A methionine on a loop of the target, a cupin type-2 domain-containing protein from leotiomyceta fungi, offers its flexible, oily side chain to a nanobody's binding loops, CDR1, CDR2 and CDR3.

Target sequence: MSPQTSTIEPIDDDVELGPGRDIPTDGIPVNFVPAKAGDIIKLGLITCRVLEDGSRTDNRIGAAEFTLPPKLKGPPAHWHEMHDETFLTTKGTIRYHLPKADGTEDIIDAHEGDYVTVPTRAPHTFSNPTDQEVKFFNTYTPAYYINYFKLLGTYVQEGRPISDKEHLDAMSNYATLRVPKKYLEKKDK

Starting nanobody: DVQLVESGGGVVQPGGSLRLSCVASGYTSGVFIYGWYRQAPGKEREKVAHIIRSDVTLYADSAKGRFTISRDESKNTVYLQMNSLRPEDTAAYYCRAIDYRTGKFYWGQGTLVTVSS

Co-folded model of the target and the binder:
């Protein structure tokens, strides 16, 4: 036996617990969303399956699964001022584009099981350059941002053109800013 | 539960200036998107400016170059400095806050700006 082997010993906690240690009876129950369930938002060819809109977690957790068609270019590059976002690739490979202030970008290809955290103020977008459908699990903290996808879904259902001004105004109500074009032009195009 | 109270409206000649104030009270420690909107008689309410955090500002075309939105976090106050006022700026001006954690919208009761010779 190695003399340097240190184990975290189990704690046998038979100690009587004080007040407030009973199982809560006033809580919101555990919510289960089977793989074929959830509220579906159609964003053109993109599917957003809402898993938790925040209503069960006092708006602390928003979560959705996205399905992207083959050869998707993705949304314009942007950043968020007031929430963090996470991505876990669950099917296929997703390409992330990370613009920088000098007009260049970093590229990350995230395979199944790969995880991306997008903190506030981190410019990003994503694409599916492959010929396969891809999926990712997406979270938002706080949850409010998920309502932007609900809004975009209504634009798609209505079918009317949305002006650039209307689009930018909508983004600003979700603390989301489009990366100016001058940062998206490669210096040696 | 946030309460917004606007002040600083009044009557001013064309070319004049006014500064509107919006004092927030209640739960103001949250993360908010503040904005100024206006509504002229018989017209729909329209965006004038937004401020995100304390340093990201967005303006309607009608406000660019003449109006400045700013925020003093220590006073929980959002300002709209309005310069080079025109008769078409005559409206009731409303402060709006969105609590980013809850998605709740809050509106003030408005302050009247009249620009007339």
């Amino acid at each position: 036996m190695s003399p340097q082997t240190s184990t975290i010993e189990p704690i046998d906690d038979d100690v009587e617990l004080g007040p407030g240690r009973d199982i809560p009876t006033d809580g919101i129950p555990v919510n289960f969303v089977p793989a074929k369930a959830g509220d579906i938002i159609k964003l053109g060819l993109i599917t957003c399956r809402v898993l938790e809109d925040g209503s069960r977690t006092d708006n602390r957790i928003g979560a959705a699964e996205f399905t992207l068609p083959p050869k998707l270019k993705g949304p314009p590059a942007h950043w968020h001022e007031m929430h963090d976002e996470t991505f876990l690739t669950t099917k296929g490979t997703i390409r992330y584009h990370l613009p920088k202030a000098d007009g260049t970008e970093d590229i990350i290809d995230a395979h199944e099981g790969d995880y991306v955290t997008v903190p506030t103020r981190a410019p990003h977008t994503f694409s599916n350059p492959t010929d396969q459908e891809v999926k990712f699990f997406n979270t938002y903290t706080p949850a409010y941002y998920i309502n932007y996808f609900k809004l975009l879904g209504t634009y798609v259902q209505e079918g009317r053109p949305i002006s650039d001004k209307e689009h930018l105004d909508a983004m600003s109500n979700y603390a989301t800013l489009r990366v100016p074009k001058k940062y998206l032009e490669k210096k040696d195009k | 539960d946030v309460q917004l109270v606007e002040s600083g409206g009044g009557v001013v000649q064309p070319g004049g200036s006014l500064r509107l104030s919006c004092v927030a009270s209640g739960y103001t420690s949250g993360v908010f998107i503040y904005g100024w909107y206006r509504q002229a008689p018989g017209k729909e309410r329209e965006k004038v400016a937004h401020i995100i955090r304390s340093d990201v500002t967005l303006y309607a075309d009608s406000a660019k170059g003449r109006f400045t939105i700013s925020r003093d976090e220590s006073k929980n106050t959002v300002y709209l400095q309005m310069n080079s006022l025109r008769p078409e700026d005559t409206a009731a001006y409303y402060c709006r806050a969105i609590d980013y954690r809850t998605g709740k919208f809050y509106w003030g009761q408005g302050t009247l700006v009249t620009v007339s010779s």

Every structure and binding outcome here is a computer prediction, not a measurement. Numbering runs sequentially along each chain, without an antibody scheme. Edits always change the binder and are made on the template, the best design so far.

## R96G+Y100M

Q: In CDR3, R96 hydrogen-bonds to target N173. Y100 nestles among target M82, H83, P142, Y144, Y174 and A175, hydrogen-bonding to H83 and the Y174 backbone. Is R96G+Y100M a poorer binder than the template?

A: Yes, far poorer by prediction. No reliable pose emerges, perhaps because both edits remove hydrogen-bonding groups.

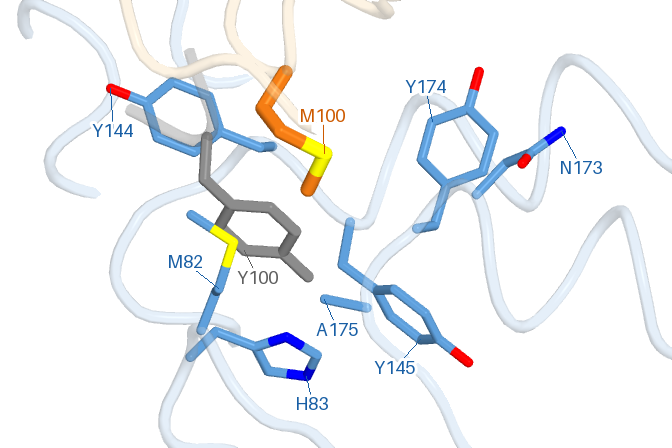
Y100M near target M82, H83 and Y174, with the old side chain gray, the new orange and the target blue. Each close-up shows one of several predicted models, with close polar atoms joined by dashes; the text follows the consensus of the predictions, so the two can differ.

## T102S+F105I

Q: In CDR3, T102 grazes target N59 and F105 grazes target Y144. With T102S+F105I, would the binder hold on more firmly?

A: No, predicted binding is about as firm, and the template stays. S102 still brushes N59, while I105 loses touch. Such light contacts probably contribute little.

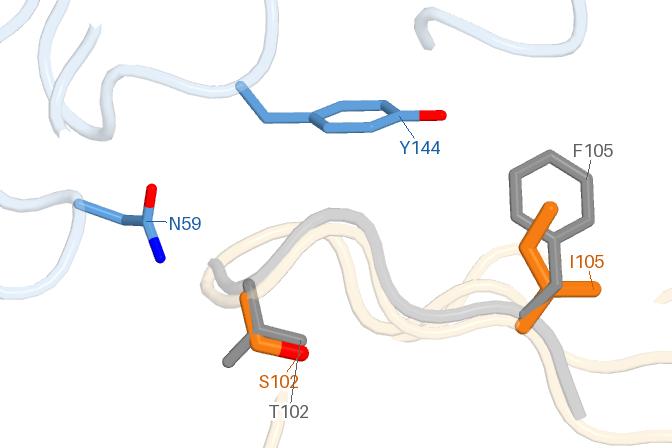
T102S+F105I beside target N59 and Y144.

## F32I+L58Q

Q: F32 in CDR1 brushes target M82, and L58 in CDR2 rests on target S172 and L177. How would binding shift with F32I+L58Q?

A: It is predicted to weaken greatly. I32 presses on M82, but binder V31 and I33 lose that contact, and Q58 only skims the surface. Disturbed CDR1 packing or the polar glutamine could be responsible.

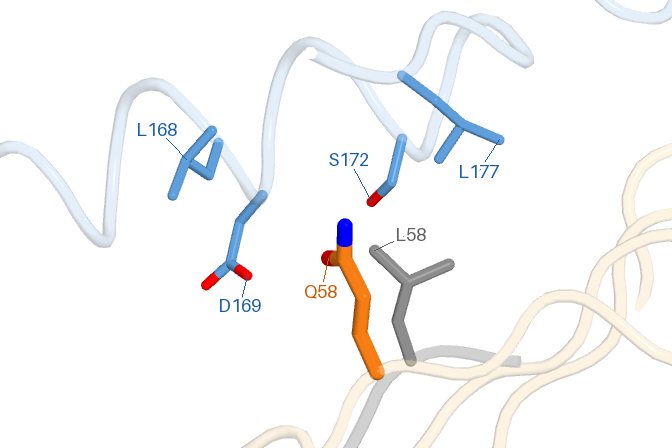
L58Q near target L168, D169, S172 and L177.

## F32M+V56I

Q: F32 grazes target M82, while V56 in CDR2 lies against target E81 and L177. Might F32M+V56I make a weaker binder?

A: Not weaker; it is predicted stronger and becomes the template. Both residues keep their partners, and the binder's Y59 backbone gains a hydrogen bond to target K165. Isoleucine's extra carbon may fit better against L177, though neither edit is tested alone.

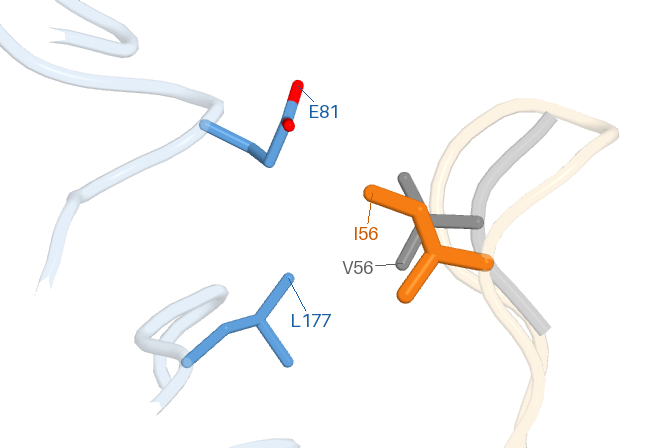
V56I beside target E81 and L177.

## V31M+T102Y

Q: V31 in CDR1 leans on target M82, and T102 brushes target N59. True or false: V31M+T102Y binds less tightly than the template.

A: False; modelled binding is tighter, and both edits carry forward. M31 now meets target P142, and Y102 lies against target D58. The larger side chains plausibly reach loop surface that the shorter ones miss.

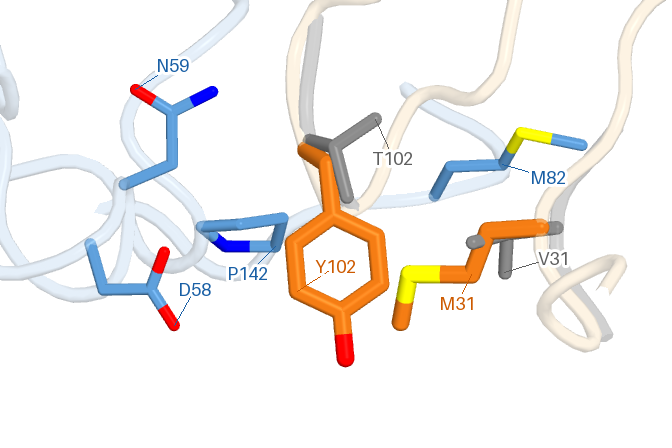
V31M+T102Y with target D58, N59, M82 and P142.

## I33P+H50Y

Q: I33 in CDR1 contacts target M82 and A175, and H50 in CDR2 hydrogen-bonds to target S172. Claim: I33P+H50Y binds better. Agree or disagree?

A: Disagree; computed binding is far worse. Y50 gains a hydrogen bond to target N173, but P33 makes only glancing contacts, and binder M31 leaves target P142. Proline may distort the backbone, or tyrosine may crowd the target's helix.

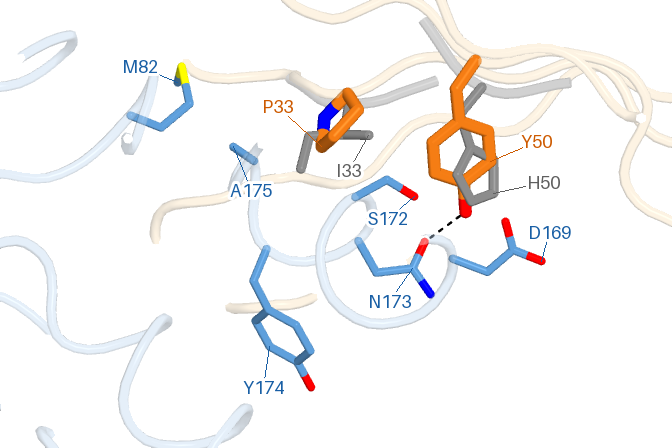
I33P+H50Y near target M82, S172, N173 and A175.

## R53S+T57E

Q: In CDR2, R53 forms a salt bridge with target E81 but sits near the like-charged target R121. T57 has no lasting contact. Is R53S+T57E a poorer binder?

A: No, it is predicted to be equivalent, and the template stays. S53 only brushes E81 and R121, and E57 remains unengaged. Lost attraction and relieved repulsion may cancel.

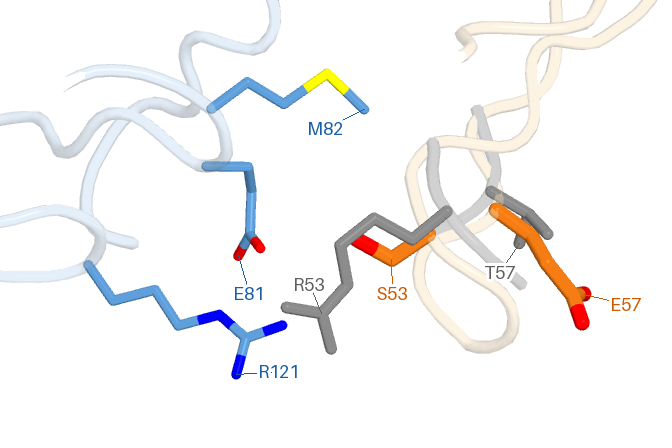
R53S+T57E with target E81, M82 and R121.

## I33L+G103R

Q: I33 rests on target M82 and A175, while G103 in CDR3 skims target N59 and Y144. Would I33L+G103R give a firmer hold?

A: No, the modelled hold is less firm. L33 keeps its partners, and R103 meets Y144 and hydrogen-bonds to target N147, but binder I98 loses target N173. The new contacts may come at the expense of the existing fit.

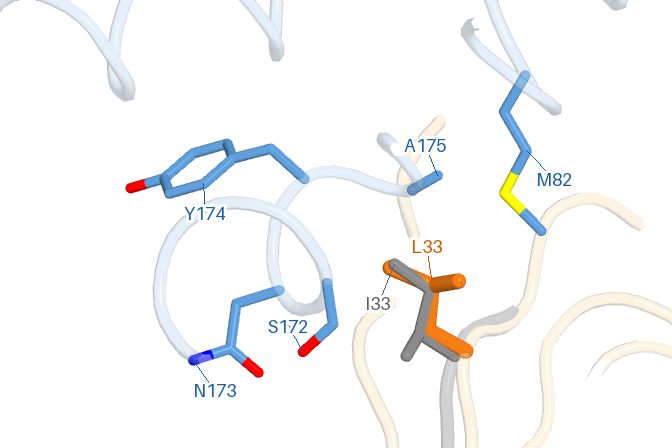
I33L near target M82, N173 and A175.

## Y100I+Y102F

Q: Y100 fills its pocket beside target H83, and Y102 leans on target D58. How would binding change with Y100I+Y102F?

A: It is expected to weaken sharply. I100 keeps target M82 and Y144, and its backbone bonds to target N59, but the pocket's hydrogen bonds vanish. F102 only grazes D58 and N59. Isoleucine seems too short and nonpolar to replace tyrosine.

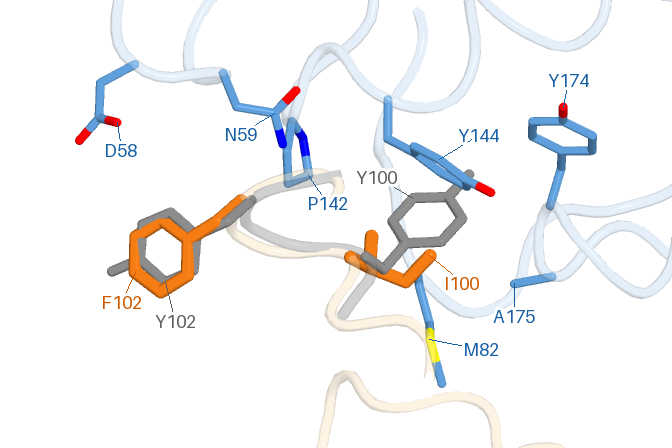
Y100I+Y102F with target D58, N59, M82 and Y144.

## R96K+Y100L

Q: R96 hydrogen-bonds to target N173, and Y100 to target H83 and Y174. Could you tell me whether R96K+Y100L weakens binding?

A: Yes, greatly, the prediction says. K96 hardly reaches N173, and L100 retains only packing against target Y144 and Y174. Preserving charge and oiliness apparently cannot make up for lost shape and hydrogen bonds.

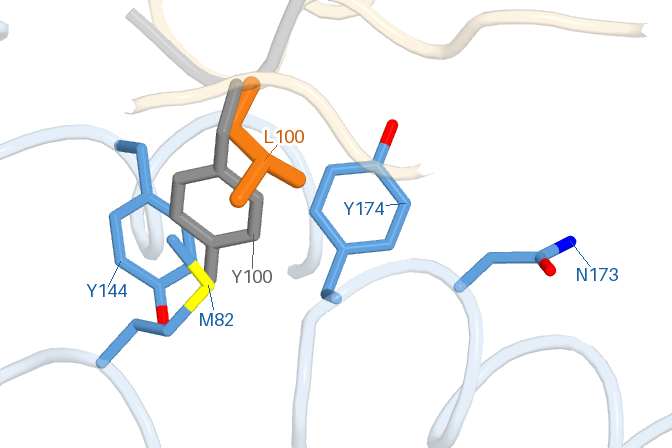
Y100L near target M82, Y144 and Y174, with the old binder overlaid on the new pose.

## R53G+L58G

Q: R53 pairs with target E81 near target R121, and L58 contacts target S172 and L177. True or false: R53G+L58G binds less tightly.

A: False; it is predicted to bind more tightly and becomes the template. The glycines touch almost nothing, but binder I33 regains target N173, and framework K47 hydrogen-bonds to S172 in place of binder H50. Removing side chains may let neighbours settle closer, though the contacts leave the cause uncertain.

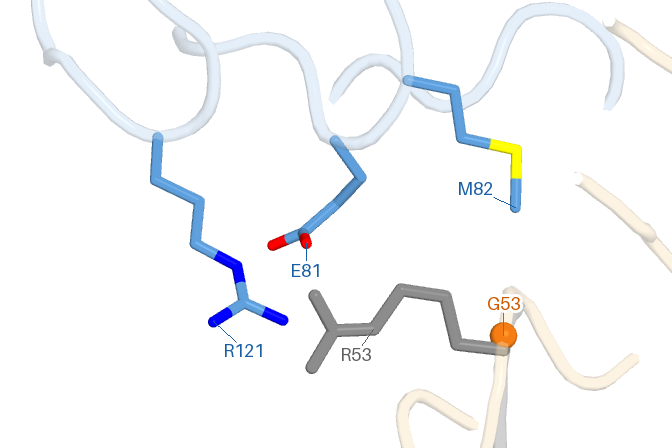
R53G beside target E81, M82 and R121.

## Y100F+G103V

Q: Y100 bonds to target H83 and Y174, while G103 skims target N59 and Y144. Claim: Y100F+G103V improves on the template. Agree or disagree?

A: Disagree; predicted binding is far worse, with no dependable pose. Phenylalanine lacks tyrosine's hydroxyl, and branched valine may strain a loop suited to glycine.

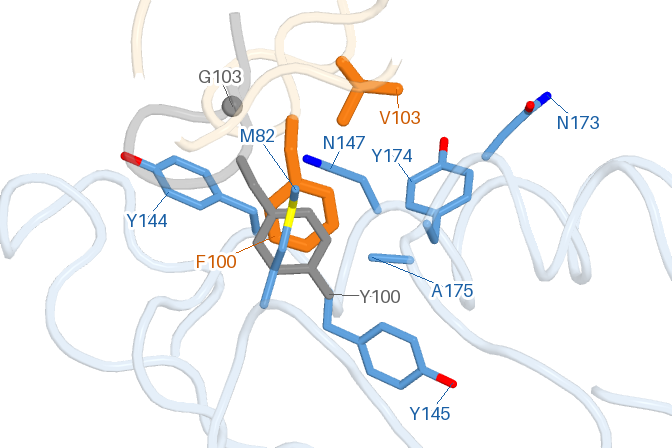
Y100F+G103V near target M82, Y144, N147 and Y174.

## R96S+F105V

Q: R96 bonds to target N173, and F105 now rests against target Y144. Is the R96S+F105V variant a poorer binder?

A: Yes, much poorer as modelled. Neither new residue holds a contact, and binder I33 loses target N173 and A175. Both replacements are probably too short to span the gap.

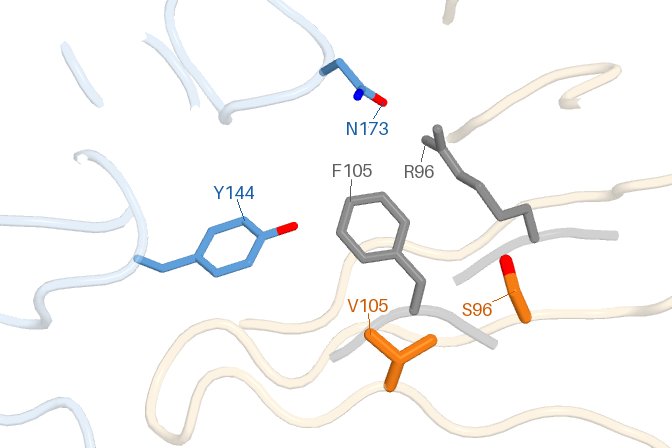
R96S+F105V with target Y144 and N173.

## G103Y+F105L

Q: G103 lightly touches target N59 and Y144, and F105 leans on that same tyrosine. Would the binder grip more firmly with G103Y+F105L?

A: No, the computed grip is far weaker. Y103 lies against target Y144 and N147, while L105 loses contact. Since the earlier F105I variant is tolerated, bulk at 103 is the likelier culprit, although that comparison uses an older template.

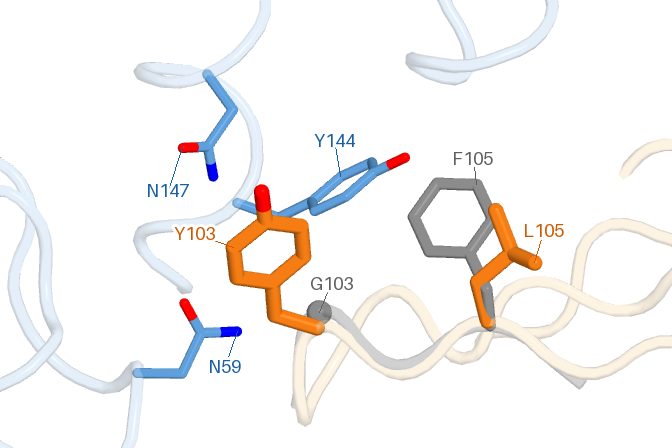
G103Y+F105L near target N59, Y144 and N147.

## Y100F+Y102F

Q: Y100 hydrogen-bonds to target H83 and Y174, and Y102 now just brushes target D58 and N59. Which way would Y100F+Y102F move binding?

A: Predicted binding weakens. F100 keeps all the pocket's packing but loses its hydrogen bonds, while F102 still grazes N59. This suggests that the hydroxyl at 100 matters, though the second edit may contribute.

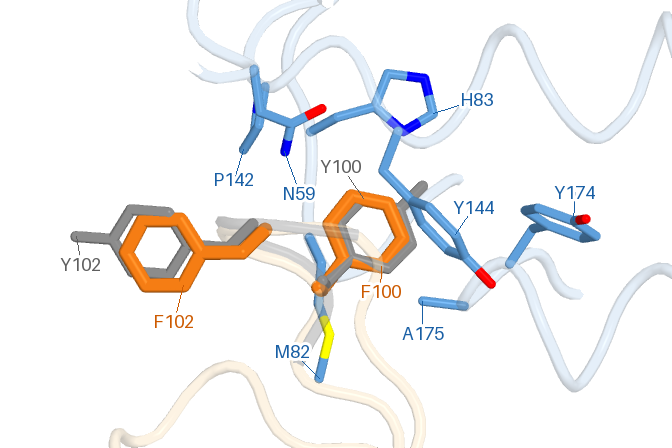
Y100F+Y102F with target N59, H83, Y144 and Y174.

## I56N+Y100M

Q: I56 lies against target E81 and L177, and Y100 occupies the pocket by target H83. Might I56N+Y100M be a weaker binder?

A: Yes, far weaker by prediction. N56 keeps L177 and hydrogen-bonds to E81. M100 contacts target M82, Y144 and Y174 and gains a backbone bond to target N59, but misses H83. A flexible chain seems a poor substitute for the ring.

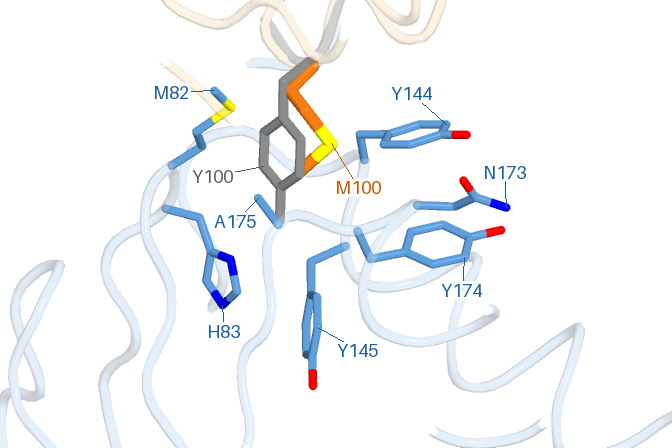
Y100M near target M82, H83, Y144 and Y174.

## M31L+Y100N

Q: M31 touches target P142, which also lines the pocket around binder Y100. True or false: M31L+Y100N binds less tightly.

A: True; modelled binding is far looser, and no trustworthy pose appears. Asparagine can form hydrogen bonds but is probably too small to fill the pocket.

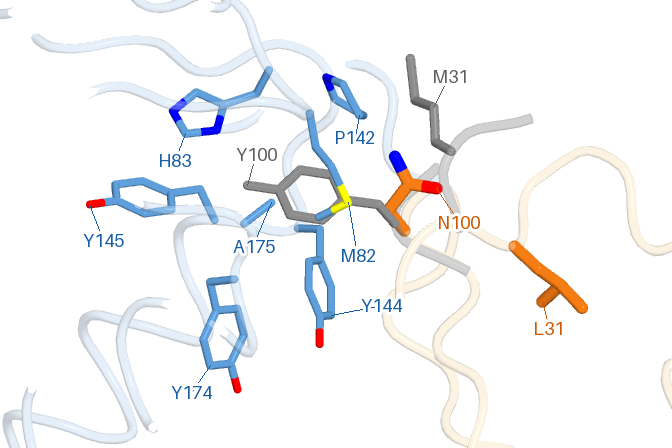
M31L+Y100N with target M82, H83, P142 and Y144.

## R96H+Y102F

Q: R96 bonds to target N173, and Y102 skims target D58 and N59. Claim: R96H+Y102F is the better binder. Agree or disagree?

A: Disagree; it is predicted to bind worse. F102 keeps the light contacts, H96 loses N173, and binder K47 moves its hydrogen bond from target S172 to N173. Histidine likely lacks arginine's reach.

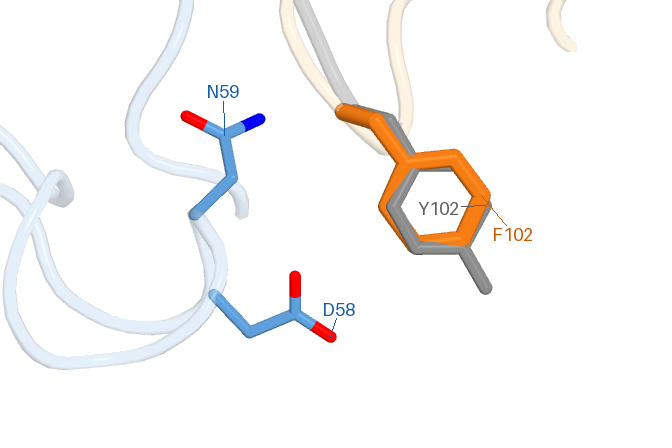
Y102F beside target D58 and N59.

## What the target favors

The best design carries V31M+F32M+R53G+V56I+L58G+T102Y. It is predicted to bind far better than the start, with a confidently modelled interface.

Final sequence: DVQLVESGGGVVQPGGSLRLSCVASGYTSGMMIYGWYRQAPGKEREKVAHIIGSDITGYADSAKGRFTISRDESKNTVYLQMNSLRPEDTAAYYCRAIDYRYGKFYWGQGTLVTVSS

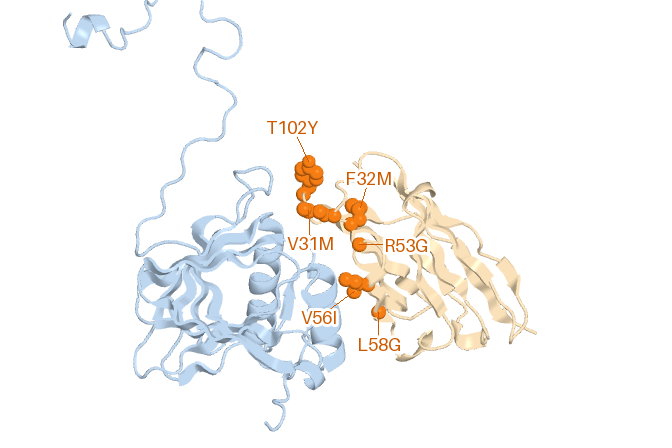
The final complex, with the target pale blue, the binder pale orange and the changed side chains as orange spheres.

The predictions favor an interface built around CDR3. Tyrosine at binder position 100 supplies a ring to fill the pocket and a hydroxyl for target H83 and the Y174 backbone, while arginine at 96 reaches target N173. Every variant replacing either fares worse, though always alongside another edit. Binder I98 and F105 add nonpolar packing against target Y144.

Around this core, the predictions favor hydrophobic binder residues: M31 on target P142, I33 on target M82 and A175, and I56 on target L177. Framework K47 offers a positive charge to target D169. Glycines at binder positions 53 and 58 help as a pair, and M32 and Y102 likewise share credit with their companion edits.

The predictions discourage shortening binder residues 96 or 100, adding bulk at 103, and the pairs F32I+L58Q and I33P+H50Y. A new contact is worth judging by what it displaces elsewhere.